Scientist: The target is an MmcQ/YjbR family DNA-binding protein from Rhodococcus: MAHPVRFDDDDALLRRVRELALGFPGAAEKVSHGRPQFFTTKTFAVYGATVKGDHHSSRWARSLQFLPDPDEHDALVGDTRFFVPAYWGPAGWLGLDLTVAEPDWDEVRELIDMSYRRTATRRLVAELDARS

The starting binder is a nanobody, numbered sequentially along its chain: QVQLVESGGGLVQAEGSLRLSCLVSGDTSSHLKLGWYRQAPGKQREFVARIISERTPLYADSVRGRFTISKDNSKKTLYLQMGSLQPEDTAVYYCRLPLLGPYWGQGTQVTVSS

A model of the two together, with the target as the first chain:
Amino acid sequence: MAHPVRFDDDDALLRRVRELALGFPGAAEKVSHGRPQFFTTKTFAVYGATVKGDHHSSRWARSLQFLPDPDEHDALVGDTRFFVPAYWGPAGWLGLDLTVAEPDWDEVRELIDMSYRRTATRRLVAELDARS
Amino acid sequence: QVQLVESGGGLVQAEGSLRLSCLVSGDTSSHLKLGWYRQAPGKQREFVARIISERTPLYADSVRGRFTISKDNSKKTLYLQMGSLQPEDTAVYYCRLPLLGPYWGQGTQVTVSS
């Protein structure tokens, strides 16, 4: 059974996230559980997040989910723009609410980059490093 | 190749201040993403701070409010202003460049006496 779509394809924040995420080597997009997911062999970013304990809430519909380095996880949660999402949170993923303030798109790119490096193959990471 | 050179460490009394510097030299682009880590004797290395863009610092809970990270792109230098230092802050401090692999500087010793 397909999940209902939980995003607006004309969402300007989604378009910016998509542009950044698809710029990474080997990146592709799919819709999974009603949300855009960006992946190579593994998912490295998701647009939108489910509120823990209130699955009908749209509070974090315009957010970026990513996998941080473990040694930075608690420091990130200390910033109120970040949250622990349902489902992905137990695996160490965090979300950034893109609606709290004007997004710093250099920051967003760096968060995606960090998650990408944690999930992509060594070959793809080497390709990313070669671009700099 | 990239070199990271830390400086500014030393001996200071509790409640004192120090400013650490990390000069990035060699074959680099401007706008490097840098952070600070520290390692006390007999302990594992721990995260201290990093800066994502000039407006978005991140701090470990143990230093938030006491330390300030900043960078000066024209000087290719990362700074860590450390205030209200306590003996527990005694460690070798390293700057790190995580986006270009596991580059570490040589470290600078900070010793906080009671």

All the structures and binding outcomes we discuss are computed predictions, with no assay behind them.

In the first round, is a gain, a loss or no change predicted from Leu58Tyr?

Colleague: A large loss. Leu58, in the binder's CDR2 loop, rests against Glu72, Ala75 and Leu76 on a target helix. With tyrosine there is no reliable model of the complex, perhaps because the larger ring fits that surface poorly. The starting design remains the running best.

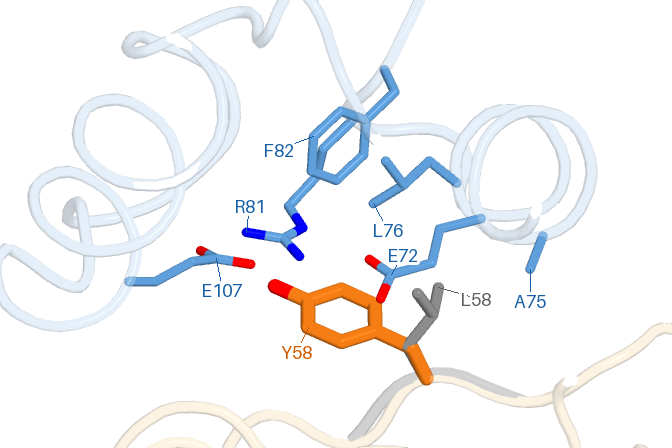
Leu58Tyr is overlaid on the earlier pose near target Glu72, Ala75 and Leu76, with the old side chain gray, the new one orange and target residues blue. Each close-up shows one of several predicted models, with close polar atoms joined by dashes; the text counts only contacts that most of the models share.

Scientist: What's the predicted effect of Leu100Val on binding?

Colleague: Positive, and this becomes the running best. In CDR3, leucine grazes target Ser132, while valine lightly touches target Arg117, Val125 and Asp129. Elsewhere, binder Arg96 gains a salt bridge to target Asp71 and binder Thr56 settles against target Asp104, though binder Lys33 loses its packing against target Glu110. The smaller side chain may help indirectly, by letting other residues seat better.

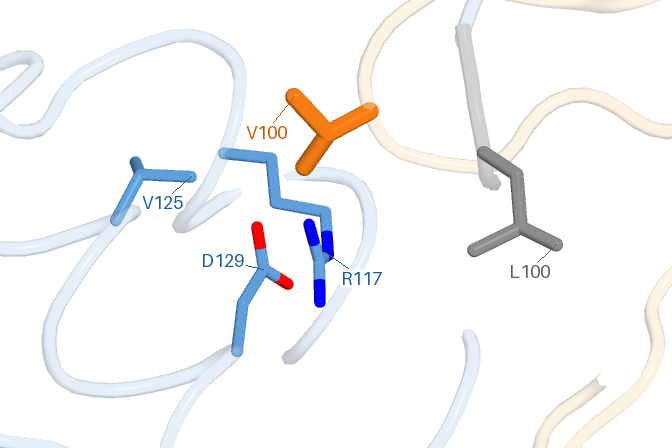
Leu100Val is shown with target Arg117, Val125 and Asp129.

Scientist: Is binding preserved with Lys33Gly + Arg96Met?

Colleague: No, predicted binding is greatly reduced. In the running best, Lys33 in CDR1 and Arg96 in CDR3 form salt bridges with target Glu72 and Asp71, respectively. Removing both positive charges probably leaves those acids short of partners, though the two effects can't be separated.

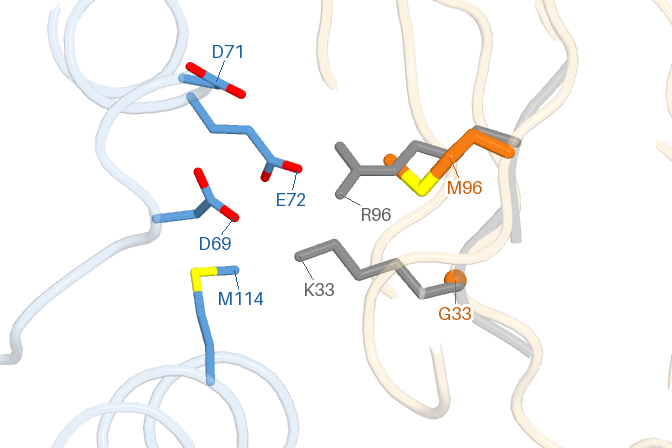
Lys33Gly + Arg96Met is shown with target Asp69, Asp71 and Glu72.

Scientist: Should Lys33His + Ile52Pro bind less or more avidly than the running best?

Colleague: Far less avidly, by prediction. Histidine is shorter than lysine and mostly neutral, so it is a poor partner for target Glu72. Proline restricts the CDR2 backbone where isoleucine lies against target Glu110. Either could be responsible.

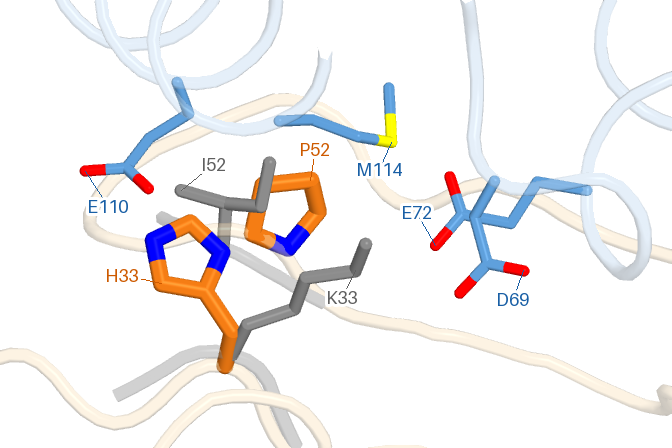
Lys33His + Ile52Pro is overlaid near target Glu72 and Glu110.

Scientist: Could Leu58Ile + Val100Ile weaken the interaction?

Colleague: Yes, it is predicted to weaken it. At binder position 58, isoleucine branches closer to the backbone, which may spoil the fit against target Glu72, Ala75 and Leu76. At 100, it adds bulk where valine makes only light contact. Even this conservative pair leaves the binder's placement uncertain.

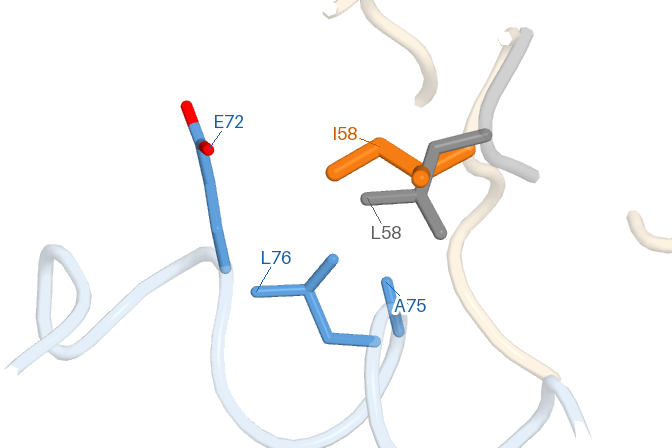
Leu58Ile is shown with target Glu72, Ala75 and Leu76.

Scientist: Gain, loss or no change from Arg50Asn + Ser53Tyr?

Colleague: A large predicted loss. Arg50, in CDR2, lies against target Glu72 and forms a salt bridge with it, which short, neutral asparagine cannot do. Tyrosine also adds a big ring where binder Ser53 just brushes target Asp104, so lost charge and crowding are both plausible causes.

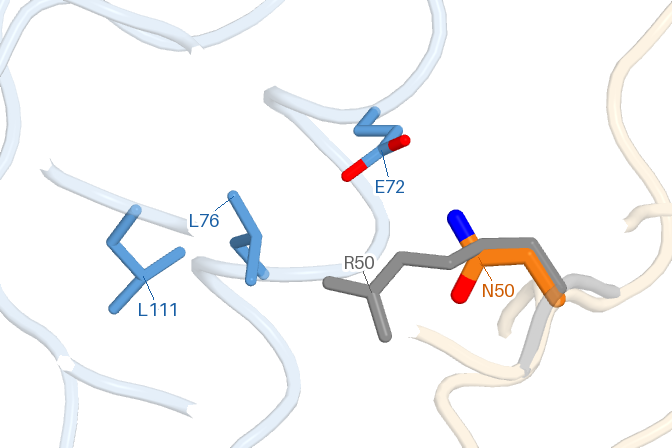
Arg50Asn is overlaid near target Glu72, Leu76 and Leu111.

Scientist: What's the effect of Arg55Asp + Leu58Arg?

Colleague: Strongly negative for predicted binding. Arg55, in CDR2, forms a salt bridge with target Asp104, and aspartate would set like charges together there. The new arginine at 58 supplies a positive charge elsewhere, but gives up leucine's compact hydrophobic surface.

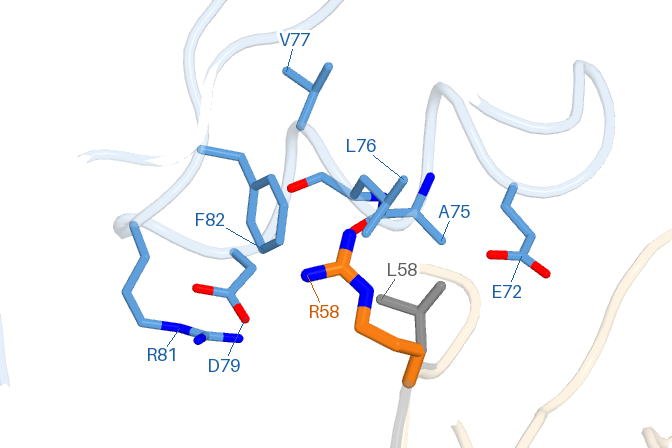
Leu58Arg is overlaid near target Glu72, Ala75, Leu76 and Arg81.

Scientist: Is binding preserved in the Lys33Trp variant?

Colleague: No, it is predicted to fall sharply. This round isolates binder position 33, where tryptophan cannot keep the salt bridge to target Glu72. Glycine, histidine and tryptophan differ widely in size yet all appear in weaker designs, which suggests that lysine's charge and reach matter.

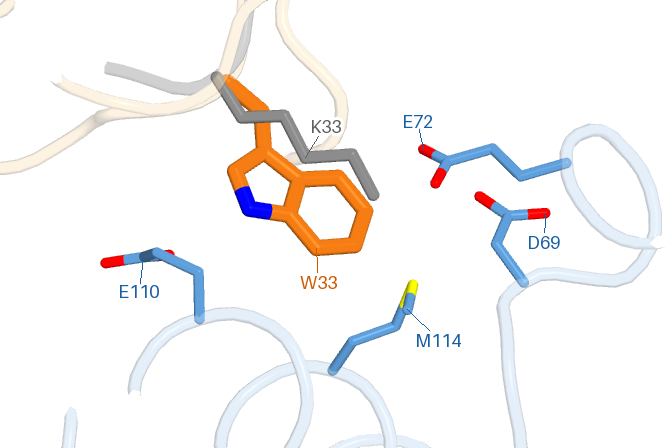
Lys33Trp is overlaid near target Glu72, Glu110 and Met114.

Scientist: Would Thr56Val + Leu58Phe bind less or more avidly than the running best?

Colleague: Much less avidly, as modelled. Thr56, in CDR2, sits against target Asp104 and Glu107, and valine keeps its shape but lacks the hydroxyl that suits those acids. Phenylalanine meanwhile puts another ring in leucine's place. Both may contribute.

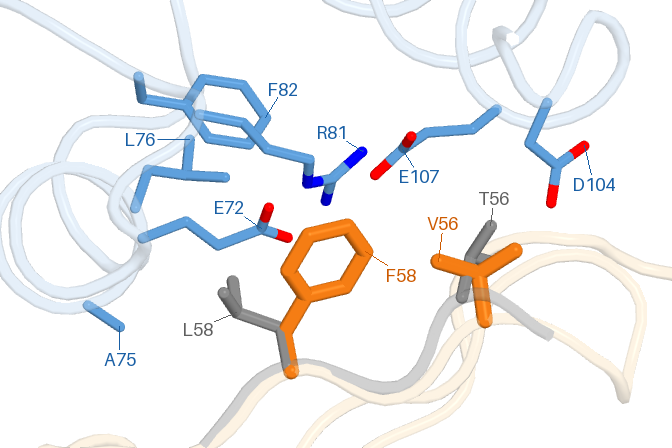
Thr56Val + Leu58Phe is overlaid near target Ala75, Leu76, Asp104 and Glu107.

Scientist: Could Arg50Ser + Arg55Glu weaken the interaction?

Colleague: Yes, the predicted weakening is severe. The binder gives up its arginine salt bridges to target Glu72 and Asp104, and the added glutamate is probably repelled by this acidic surface.

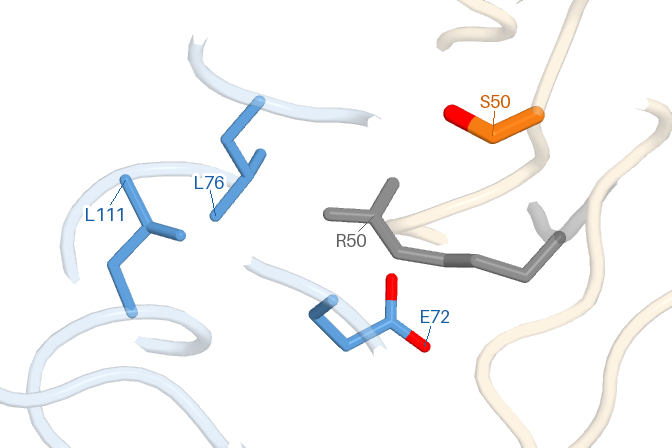
Arg50Ser is shown with target Glu72, Leu76 and Leu111.

Scientist: Gain, loss or no change from Ile52Ser + Arg96Glu?

Colleague: A large loss in computed binding. Serine offers less surface than isoleucine to lay against target Glu110, and glutamate reverses the charge facing target Asp71. Poorer packing, repulsion or both could explain it.

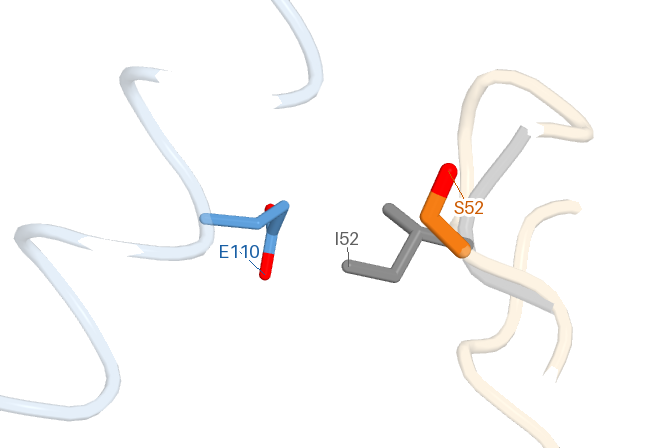
Ile52Ser is overlaid near target Glu110.

Scientist: What effect does Ser53Ile + Thr56Trp have on binding?

Colleague: Negative, the prediction says. Both binder positions hold small hydroxyl side chains near target Asp104. Bulky, largely nonpolar replacements seem ill suited to that acidic loop, though no dependable bound structure emerges to confirm it.

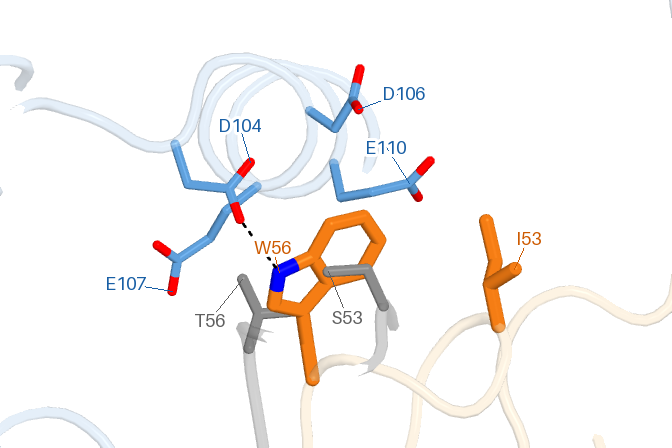
Ser53Ile + Thr56Trp is shown with target Asp104, Asp106 and Glu107.

Scientist: Is binding preserved with Ser53Asp?

Colleague: No, it is expected to drop steeply. Binder Ser53 makes little contact, but target Asp104, Asp106, Glu107 and Glu110 are all nearby, so another acid is probably repelled. A lightly touching position can still be demanding.

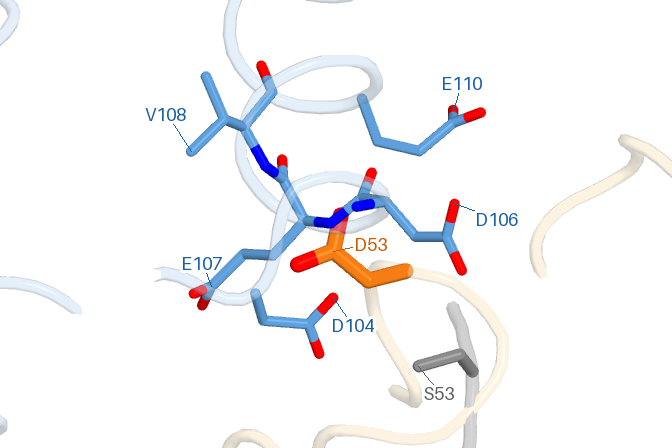
Ser53Asp is overlaid near target Asp104, Asp106, Glu107 and Glu110.

Scientist: Does Leu58Trp bind less or more avidly than the running best?

Colleague: Far less avidly, according to the prediction. Tryptophan and tyrosine each do harm as single mutations, and the pairs containing isoleucine, arginine or phenylalanine here also lose. I infer that the target patch of Glu72, Ala75 and Leu76 favors leucine's particular size and shape.

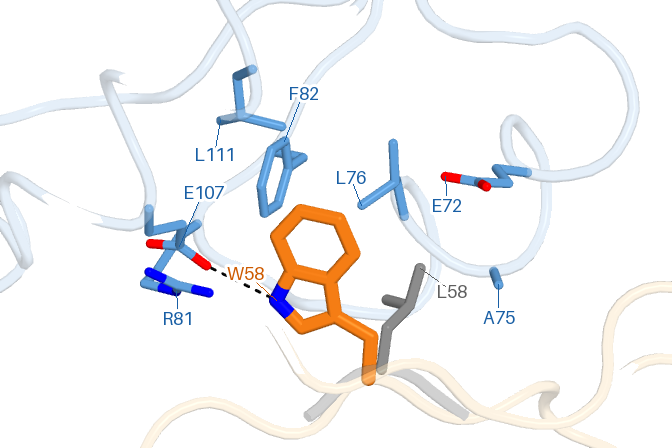
Leu58Trp is shown with target Glu72, Ala75 and Leu76.

Scientist: Could Arg55His + Val100Arg weaken the interaction?

Colleague: Yes, it is predicted to be much weaker. Histidine is unlikely to keep the salt bridge to target Asp104. Arginine at binder position 100 might reach target Asp129, but it also brings bulk and like charge near target Arg117. The blame can't be assigned to just one.

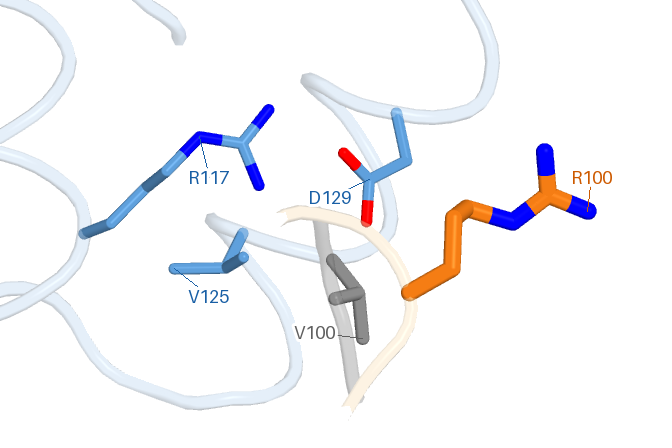
Val100Arg is overlaid near target Arg117, Val125 and Asp129.

Scientist: Gain, loss or no change from Ile52Leu + Tyr59His?

Colleague: A large predicted gain, and both CDR2 mutations join Leu100Val in the running best. The binder shifts, and its residue 52 now rests on target Glu107 instead of Glu110. Histidine, like the tyrosine before it, only skims target Ala75.

Binder Lys33 trades its salt bridge with target Glu72 for bridges to Glu110 and Asp113, while coming close to the like-charged target Arg117. Binder Thr56 loses its packing against target Asp104. The new charge pairing may outweigh these costs, but neither mutation can be credited alone.

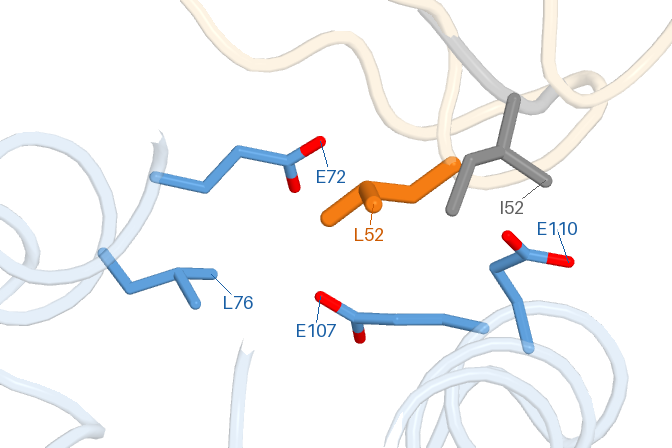
Ile52Leu is shown with target Glu107 and Glu110.

Scientist: What's the effect of Pro98Val + Gly101Asp?

Colleague: Positive for predicted binding, so both CDR3 mutations enter the running best. Proline scarcely reaches target Asp69, whereas valine lies against target Arg117. Glycine has no steady contact, whereas aspartate forms a salt bridge with target Arg122. An acid probably suits this spot because it faces a basic part of the target.

Binder Lys33, Leu52 and Val100 also gain packing against target Glu110, Leu111 and Arg122, respectively, and the close approach of charges between binder Lys33 and target Arg117 is relieved. The credit belongs to the pair.

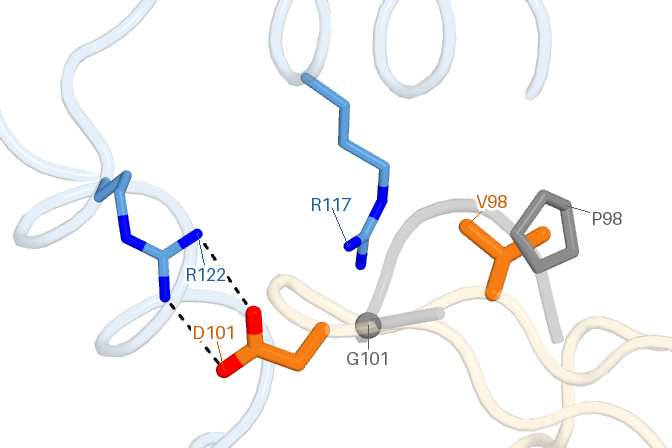
Pro98Val + Gly101Asp is shown with target Arg117 and Arg122.

Scientist: Is binding preserved with Ser29Thr + Val100Ser?

Colleague: Yes, predicted binding is essentially preserved, but the running best stays as it is. In CDR1, Ser29 grazes target Ser132, and threonine makes no lasting contact. Binder Val100 lies against target Arg122, Val125 and Ala126, with a backbone hydrogen bond to Asp129, and serine keeps none of this.

Elsewhere, binder His31 meets target Ser132, binder Tyr37 hydrogen-bonds to target Asp71, and binder Leu52 swaps target Leu111 for Glu110. Binder Lys33 and Arg96 lose their packing on target Arg117 and salt bridge to target Asp69, respectively. These changes may cancel, though the contacts don't clearly explain the tie.

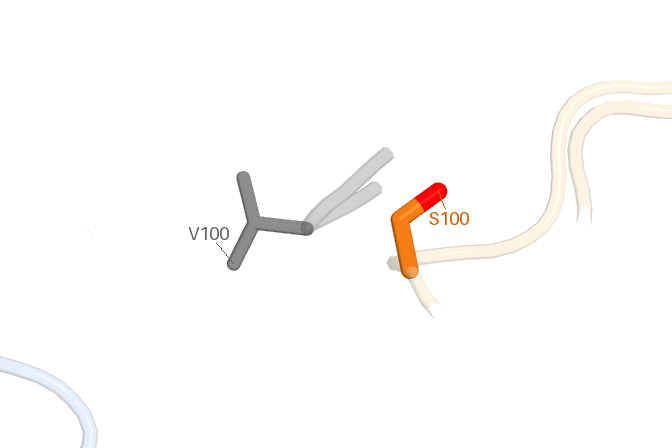
Val100Ser is shown with no target residue close enough to draw.

Scientist: Which design is best overall?

Colleague: The one carrying Ile52Leu + Tyr59His + Pro98Val + Leu100Val + Gly101Asp. It is predicted to bind far better than the start, and its interface is modelled with confidence.

Its sequence is: QVQLVESGGGLVQAEGSLRLSCLVSGDTSSHLKLGWYRQAPGKQREFVARILSERTPLHADSVRGRFTISKDNSKKTLYLQMGSLQPEDTAVYYCRLVLVDPYWGQGTQVTVSS

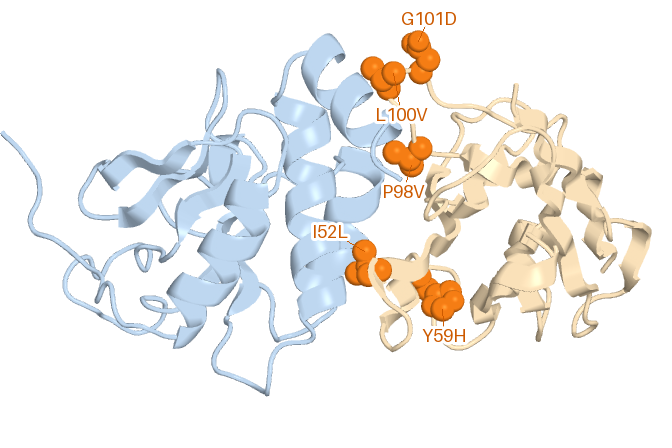
The final complex shows the target in pale blue and the binder in pale orange, with side chains that differ from the start as orange spheres.

Scientist: What does this target want from a binder?

Colleague: The predictions favor positive side chains facing its acids. Binder Lys33 pairs with target Glu110 and Asp113, binder Arg50 with target Glu72 and Glu110, binder Arg55 with target Asp104, and binder Arg96 with target Asp69. They also favor small hydroxyl side chains at binder positions 53 and 56, which both hydrogen-bond to target Asp104.

For packing, they favor leucine at binder position 58 and, in combination with His59, at 52. The framework's Tyr37 and Phe47 lie against target Asp71, though neither is varied. In CDR3, Val98 and Asp101 together suit target Arg117 and Arg122, while position 100 seems to prefer a small side chain.

They argue against removing or reversing the binder's positive charges at the interface, putting aromatic rings at 58, or adding bulk at 53 and 56 together. An added acid is disfavored near the target's acidic cluster around Asp104, and appears in an improved design only opposite target Arg122.